# Substitutions in a minibinder against a DUF4252 domain-containing protein

The target is a DUF4252 domain-containing protein from unclassified Ignavibacteria.

Target sequence: MKYGKFLVIFIILFTFSAFAQNEYSKEPGYFNFGDLSMFEQGDGVTEVFLESNILQLVATVTEDEEPELSAMLNGLQLVKVNVFEVSDKNENGLRNKIDDLDKKLVSQKWDRIVRTKGGEEVVNVYIKTSGKKDIEGLVVTTLDKSGEAVFVNIVGIIDLKKIGKLGAKFDIPTLDKIDKQ

Starting binder sequence: MRLRFGGGRRGRRFLLYRRVFYPFLKDNPDELPLLTLAFFTTDLADSPDGSIRETIEDAREFRDSFREWRDSQ

Predicted structure:
């Protein structure tokens, strides 16, 4: 039975690919955007993965000028970015996708911290927390009608208390001082 | 308020993020480092020339301009 061997090999390859794609999916801050291939136009697929080795390199280059930002970059495991040029062909689909992602993120217990309503520009921000204080993940969805749509997932531990203390040490304006002005 | 960016792709993204994030930050100022990170990583990933220095400058302008924006409201 020649076709029986092909079926078994195909099933094994399928399962192996699923395991390889799960490298980050176990992290609480990972979010799977699902299939985005329908939003591509021509050869314009843009998906960027910044893994910890690149993020640490960027953190090193950033350290002297932006020590707070550098410290946050050192805590990250992954930044995943998908960028699409917006056109009449894909705008409605992209808006529907952003709405679908909102429902999925909320159902998976992500906290919505920024939400825009309709119109030509959309920006939404979601965080995943562990217990009460640690941010473990960030999702940003954006759409600019005359420009681009961008989907971002940042995976890793973001400790805002440590970052805020670092800013005060380097005489970076605190948010409390900004509010008083 | 000084706008450093023109009408190109980076400039449009910068203005969009400020338009949305600054009103939120007025009421939630402790989130400024987090939203600066969100802007920086997006800008870094979609930088056509790959300039880390320019991306750092954009992030600094995003963070530092919040005070000027708030005072102008």
């Amino acid at each position: 039975m020649k076709y029986g061997k092909f079926l078994v090999i195909f099933i094994i390859l399928f399962t192996f690919s699923a395991f390889a794609q799960n490298e980050y999916s176990k992290e609480p801050g990972y979010f799977n955007f699902g299939d985005l291939s329908m939003f591509e136009q021509g050869d314009g697929v843009t998906e960027v993965f910044l893994e910890s080795n690149i993020l640490q390199l960027v953190a090193t280059v950033t350290e002297d000028e932006e020590p707070e930002l550098s410290a946050m970059l050192n805590g990250l495991q992954l930044v995943k970015v998908n960028v699409f040029e917006v056109s009449d062909k894909n705008e409605n689909g992209l808006r529907n996708k952003i709405d679908d992602l909102d429902k999925k993120l909320v159902s998976q217990k992500w906290d919505r911290i920024v939400r825009t309503k309709g119109g030509e520009e959309v920006v939404n921000v979601y965080i995943k927390t562990s217990g009460k204080k640690d941010i473990e993940g960030l999702v940003v969805t954006t759409l600019d009608k005359s420009g681009e749509a961008v989907f971002v997932n940042i995976v890793g531990i973001i400790d805002l208390k440590k970052i805020g203390k670092l800013g005060a040490k380097f005489d970076i304006p605190t948010l409390d001082k900004i509010d008083k002005q | 308020m000084r706008l450093r960016f023109g009408g190109g792709r980076r400039g449009r993204r910068f203005l969009l993020y400020r338009r949305v994030f600054y009103p939120f930050l007025k009421d939630n100022p402790d989130e400024l480092p987090l939203l600066t990170l969100a802007f920086f990583t997006t800008d870094l990933a979609d930088s056509p020339d790959g300039s880390i220095r320019e991306t750092i400058e954009d992030a600094r302008e995003f963070r530092d301009s919040f005070r000027e924006w708030r005072d102008s409201q």

All structures and effects on binding are computational predictions, not measurements.

## 1. Binder Thr36 and Arg70

Changing threonine 36 to glutamine and arginine 70 to alanine gives a mutant predicted to bind more weakly than its parent, the starting design. Gln36, in helix 2, grazes target Glu66, while position 70 in helix 3 has no lasting contact either way. Binder Asp46 loses target Val83, but the cause of the decline is unclear.

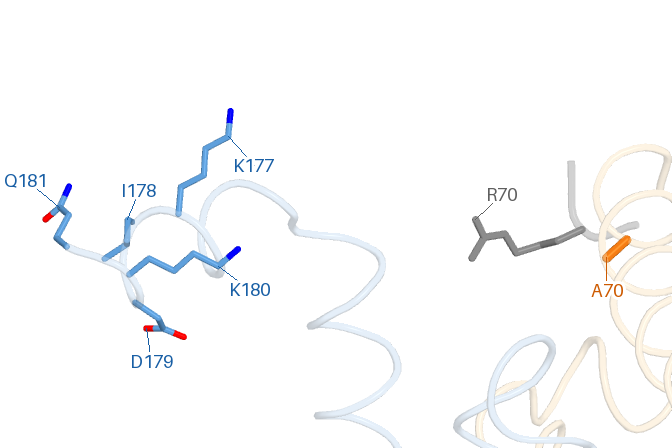
Arginine 70 to alanine near target residues Lys177 to Gln181, with the old side chain gray, the new orange and the target blue. Throughout, dashed lines are the polar contacts of just the one model drawn; the discussion ignores those that don't recur across predictions.

## 2. Binder Phe21 and Pro33

With phenylalanine 21 to tyrosine and proline 33 to arginine, predicted binding is far weaker, and no reliable pose emerges. In the parent, Phe21 in helix 1 rests on target Val114, Val123 and Val125, and Pro33 in helix 2 on target Met72 and Ile163. A hydroxyl or a charge could disrupt these nonpolar patches.

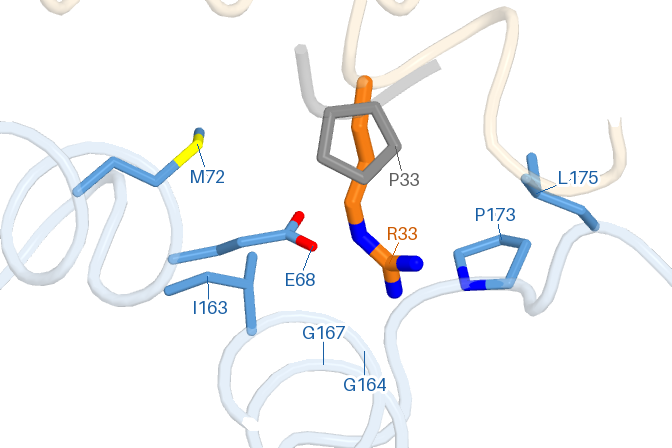
Proline 33 to arginine, overlaid on the parent's pose, near target Met72 and Ile163.

## 3. Binder Leu35 and Phe66

The mutant carrying leucine 35 to methionine and phenylalanine 66 to leucine is predicted to bind much more weakly. Met35 lacks leucine's contact with target Val125, and the binder shifts. Neither residue at position 66 holds the target, so any effect there may come through the binder's own packing.

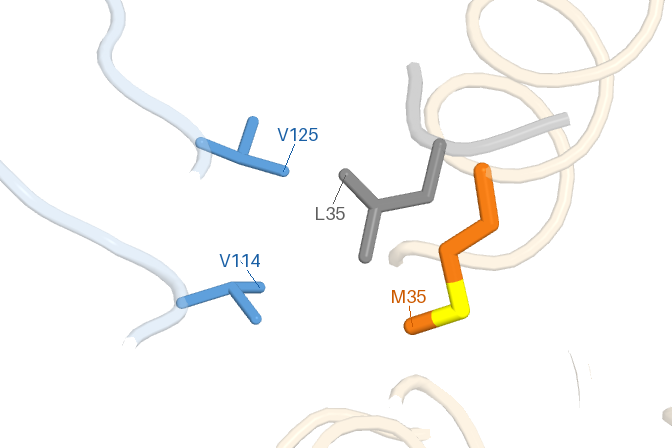
Leucine 35 to methionine near target Val114 and Val125.

## 4. Binder Asp30 and Thr41

Substituting aspartate 30 to glutamate and threonine 41 to valine, both in helix 2, tightens predicted binding, and this mutant becomes the parent. Val41 keeps threonine's contacts with target Val79 and Ile154, replacing a hydroxyl with a methyl that plausibly suits them better. Glu30 gives up target Leu175, and binder Leu44 loses target Leu50. Neither substitution is tested alone.

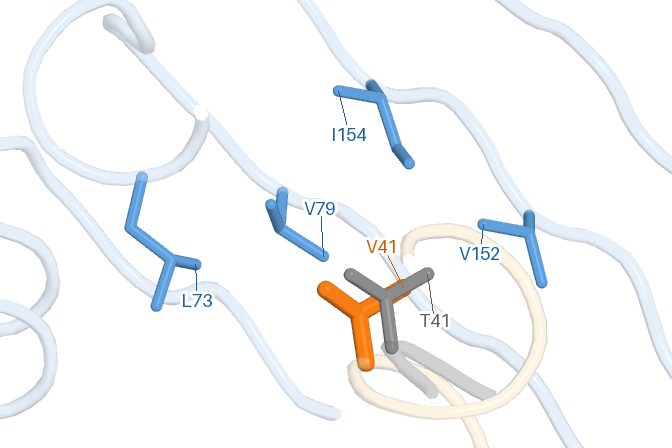
Threonine 41 to valine near target Leu73, Val79, Val152 and Ile154.

## 5. Binder Leu37 and Asp49

Leucine 37 to glutamine with aspartate 49 to tyrosine is predicted to bind far more weakly, without a dependable pose. The parent's Leu37 nestles among target Leu69, Met72, Leu73, Leu76 and Ile154, where an amide would find few hydrogen-bond partners. That makes it a likelier cause than the change at Asp49, a loop residue with no persistent target contact.

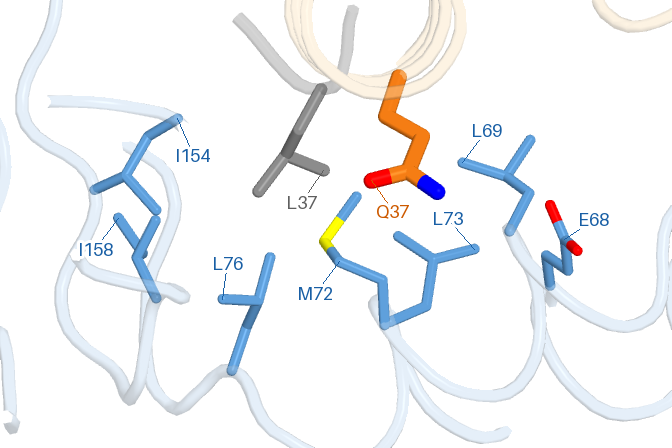
Leucine 37 to glutamine near target Leu69, Met72, Leu73, Leu76 and Ile154.

## 6. Binder Glu31 and Thr36

The mutant with glutamate 31 to phenylalanine and threonine 36 to glutamine is predicted to bind more tightly and replaces the parent. Glu31 only brushed target Leu160, whereas Phe31 packs against target Ile113, extending helix 2's nonpolar face. Gln36 again grazes target Glu66. Because it also appears in the declining mutant 1, Phe31 is the more plausible contributor, though this is unproven.

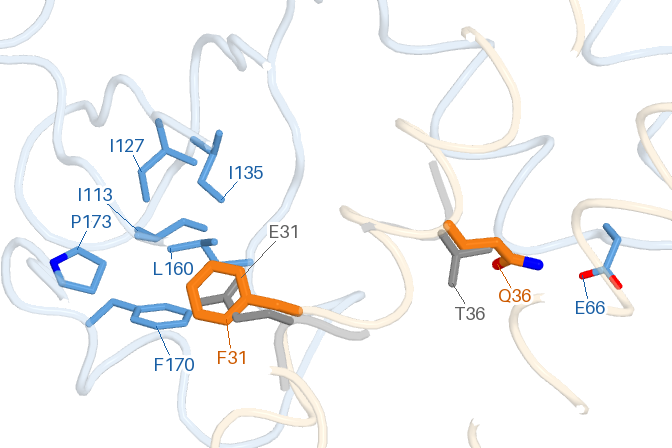
Glutamate 31 to phenylalanine and threonine 36 to glutamine, with target Glu66, Ile113 and Leu160.

## 7. Binder Asn28 and Ala45

Changing asparagine 28 to aspartate and alanine 45 to aspartate sharply weakens predicted binding and leaves the pose uncertain. Asn28 lies in a loop without a stable target contact, but Ala45 in helix 2 sits against target Val48 and Val81. Burying a carboxylate there would probably be costly.

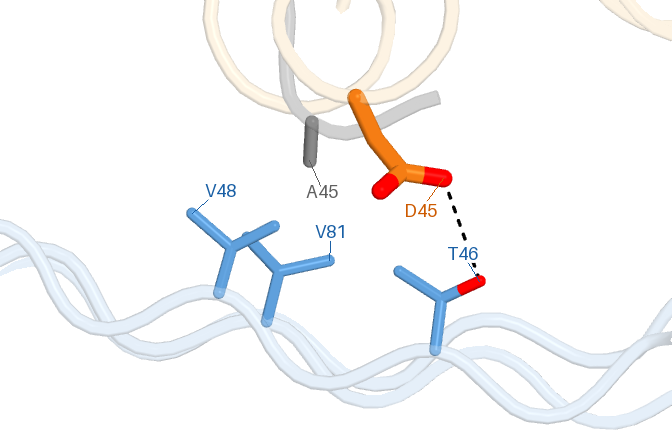
Alanine 45 to aspartate near target Thr46, Val48 and Val81.

## 8. Binder Ala45 and Asp46

Alanine 45 to methionine with aspartate 46 to arginine yields a mutant predicted to bind much more weakly. Met45 still meets target Val48 and Val81, and Arg46 replaces a like-charge approach to target Glu148 with a salt bridge. These seemingly favorable contacts do not explain the result. Methionine may be too large for the site, and binder Ile52 does lose target Val61.

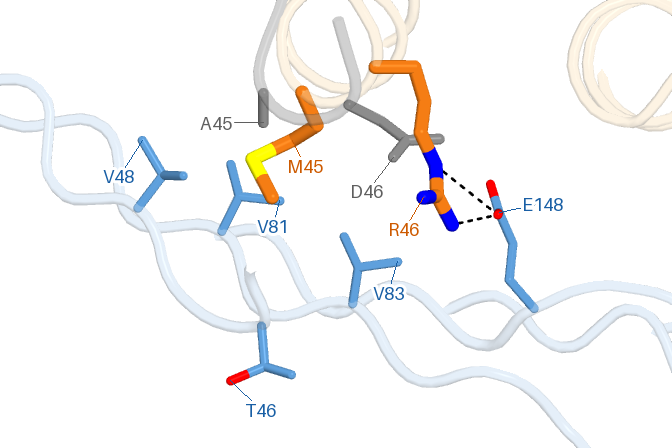
Alanine 45 to methionine and aspartate 46 to arginine near target Val48, Val81 and Glu148.

## 9. Binder Phe24 and Leu44

With phenylalanine 24 to alanine and leucine 44 to tyrosine, predicted binding is far weaker and the binder cannot be placed reliably. Alanine removes the helix 1 ring that covers target Ile113 and Val114. Tyrosine adds bulk and a hydroxyl where Leu44 meets target Val58. Either could be responsible.

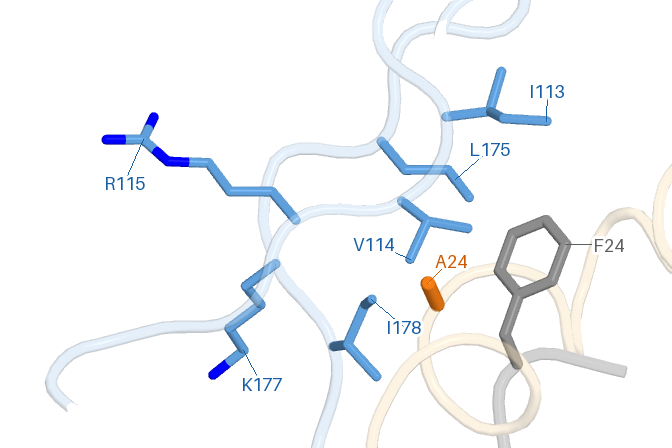
Phenylalanine 24 to alanine, overlaid on the parent's pose, near target Ile113 and Val114.

## 10. Binder Val20 and Thr55

Valine 20 to alanine with threonine 55 to lysine leaves predicted binding about the same, so the parent stays. The shorter Ala20 keeps target Val123 but loses target Thr116, and position 55 in helix 3 engages the target in neither form. New contacts from binder Pro29 and Glu30 to target Pro173 and Leu175 may compensate.

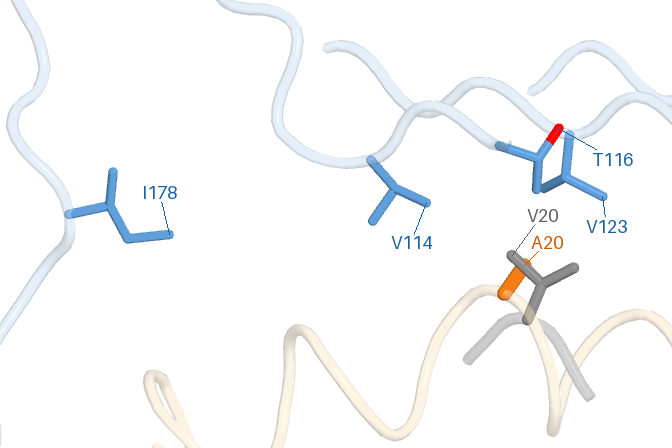
Valine 20 to alanine near target Thr116 and Val123.

## 11. Binder Tyr22 and Ala38

The mutant bearing tyrosine 22 to phenylalanine and alanine 38 to isoleucine is predicted to bind about as tightly as the parent. Position 22 makes no regular target contact. Ala38 only skims the target's strands, whereas Ile38 packs against target Val125, Leu138 and Val140. However, the pose moves, and binder Leu35 and Leu44 lose target Val125 and Val58, respectively, perhaps cancelling the gain.

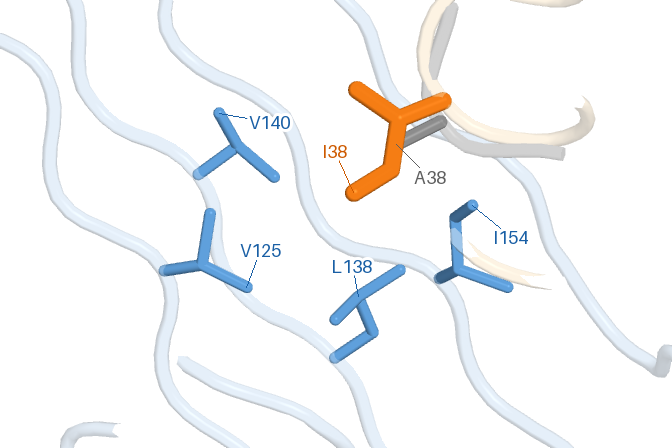
Alanine 38 to isoleucine near target Val125, Leu138, Val140 and Ile154.

## 12. Binder Val20 and Leu44

Combining valine 20 to alanine with leucine 44 to phenylalanine hardly changes predicted binding. Ala20 again retains only target Val123, while Phe44 trades target Val58 for Leu50. The salt bridge from binder Arg60 to target Glu66 is also lost. Position 44 can evidently hold a ring, which points to the hydroxyl or the loss of Phe24 as the problem in mutant 9.

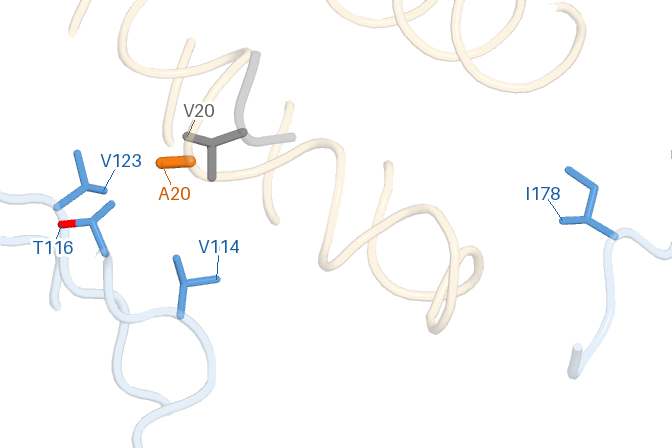
Valine 20 to alanine beside target Val114, Thr116 and Val123.

## 13. Binder Ala38 and Ile52

Predicted binding is similar to the parent's after alanine 38 to isoleucine and isoleucine 52 to leucine. Ile38 packs as in mutant 11, and Leu52 in helix 3 reaches target Val58 as well as Val61. The binder again shifts, losing its Leu35 and Leu44 contacts and that of Val41 with target Ile154. Bulk at position 38 seems to redistribute packing without improving it.

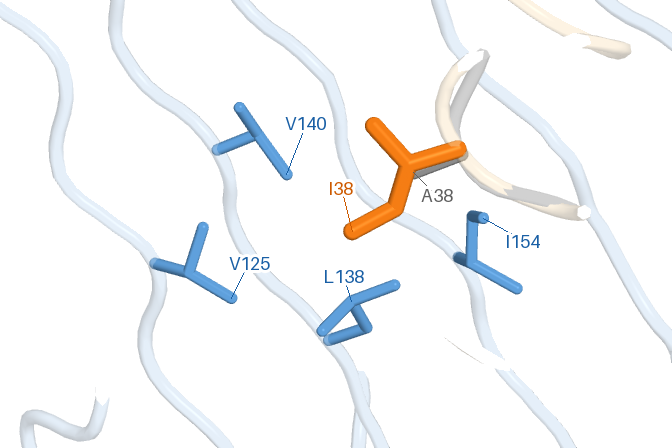
Alanine 38 to isoleucine beside target Val125, Leu138 and Val140.

## 14. Binder Pro23 and Gln36

Proline 23 to arginine with glutamine 36 to leucine is predicted to bind more weakly. Position 23 has no consistent target contact, although replacing proline could reshape helix 1. Leu36 loses glutamine's light touch on target Glu66, and binder Ile56 loses target Glu65. These small differences do not clearly account for the outcome.

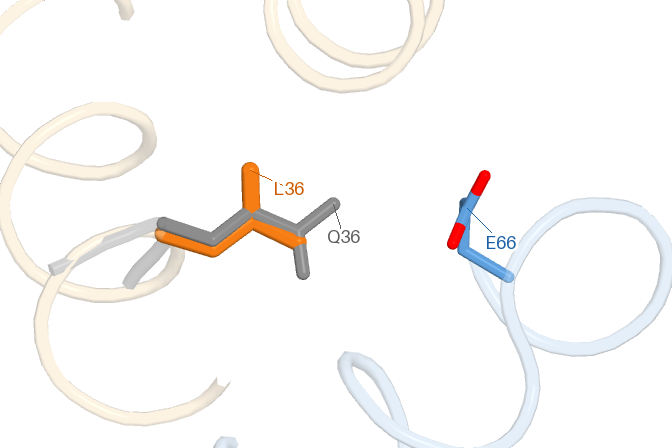
Glutamine 36 to leucine near target Glu66.

## 15. Binder Arg12 and Phe40

Substituting arginine 12 to glutamate and phenylalanine 40 to tryptophan weakens predicted binding. Arg12 lightly touches target Asp144 and Ser146; Glu12 hydrogen-bonds to the serine but brings like charge near the aspartate. Trp40 keeps target Val58 and Leu73 but loses Leu69. The pose shifts and helix 2 sheds other contacts, so both repulsion and crowding may contribute.

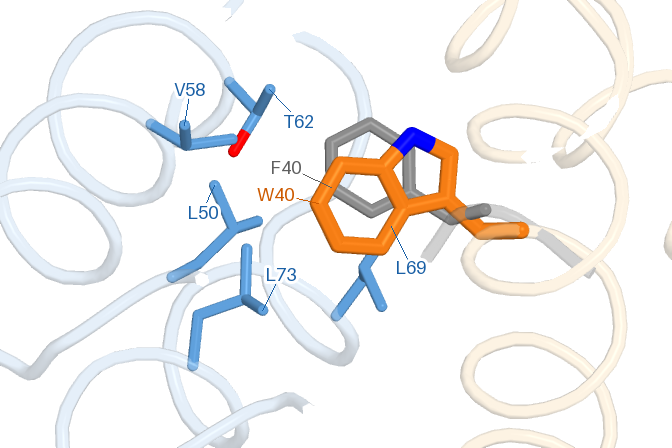
Phenylalanine 40 to tryptophan near target Val58, Leu69 and Leu73.

## 16. Binder Phe40 and Arg60

The mutant with phenylalanine 40 to arginine and arginine 60 to alanine is predicted to bind far more weakly, with no trustworthy pose. Arg40 puts a charge where the ring met target Val58, Leu69 and Leu73. Ala60 cannot form arginine's salt bridges to target Glu65 and Glu66, or its hydrogen bond to the Glu65 backbone. Both changes could be damaging.

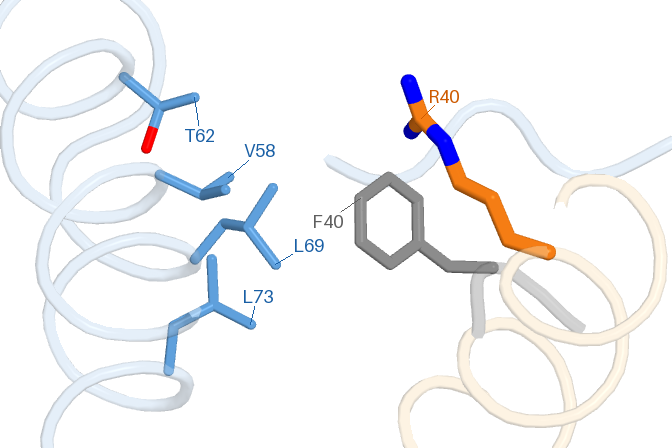
Phenylalanine 40 to arginine near target Val58, Thr62, Leu69 and Leu73.

## Final design and target preferences

Mutant 6 is the best design overall and is predicted to bind more tightly than the start. It carries aspartate 30 to glutamate, glutamate 31 to phenylalanine, threonine 36 to glutamine and threonine 41 to valine.

Final binder sequence: MRLRFGGGRRGRRFLLYRRVFYPFLKDNPEFLPLLQLAFFVTDLADSPDGSIRETIEDAREFRDSFREWRDSQ

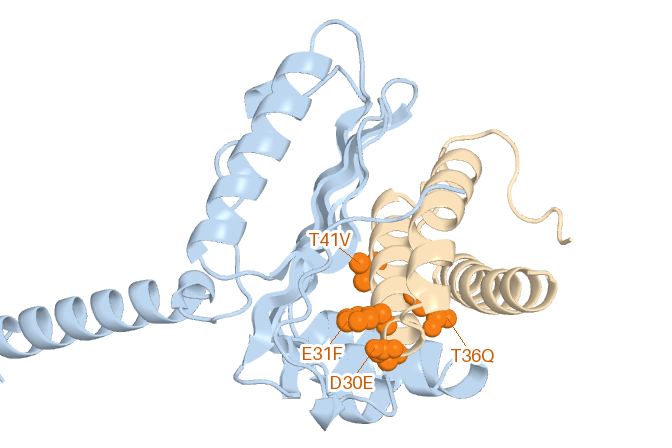
The final complex, with the target pale blue, the binder pale orange and side chains that differ from the start as orange spheres.

The predictions favor a broad nonpolar binder face. In helix 2, Pro33, Leu37, Phe40 and Leu44 cover the target's helices, while Val41 and a small Ala45 meet its strands. Binder Phe21, Phe24, Phe31 and Leu35 cover the patch formed by target Ile113, Val114, Val123 and Val125. Around this core, binder arginines 9, 13, 19, 60 and 63 pair with target glutamates.

Although every substitution is tested in a pair, the predictions argue against polar or charged groups at binder positions 21, 33, 37, 40 and 45, and against extra bulk at 40 or 45. Positions 20, 38, 44 and 52 appear to tolerate other nonpolar side chains without gain. Added packing or a new salt bridge is not enough in itself, and the favored designs add nonpolar surface while keeping the core in place.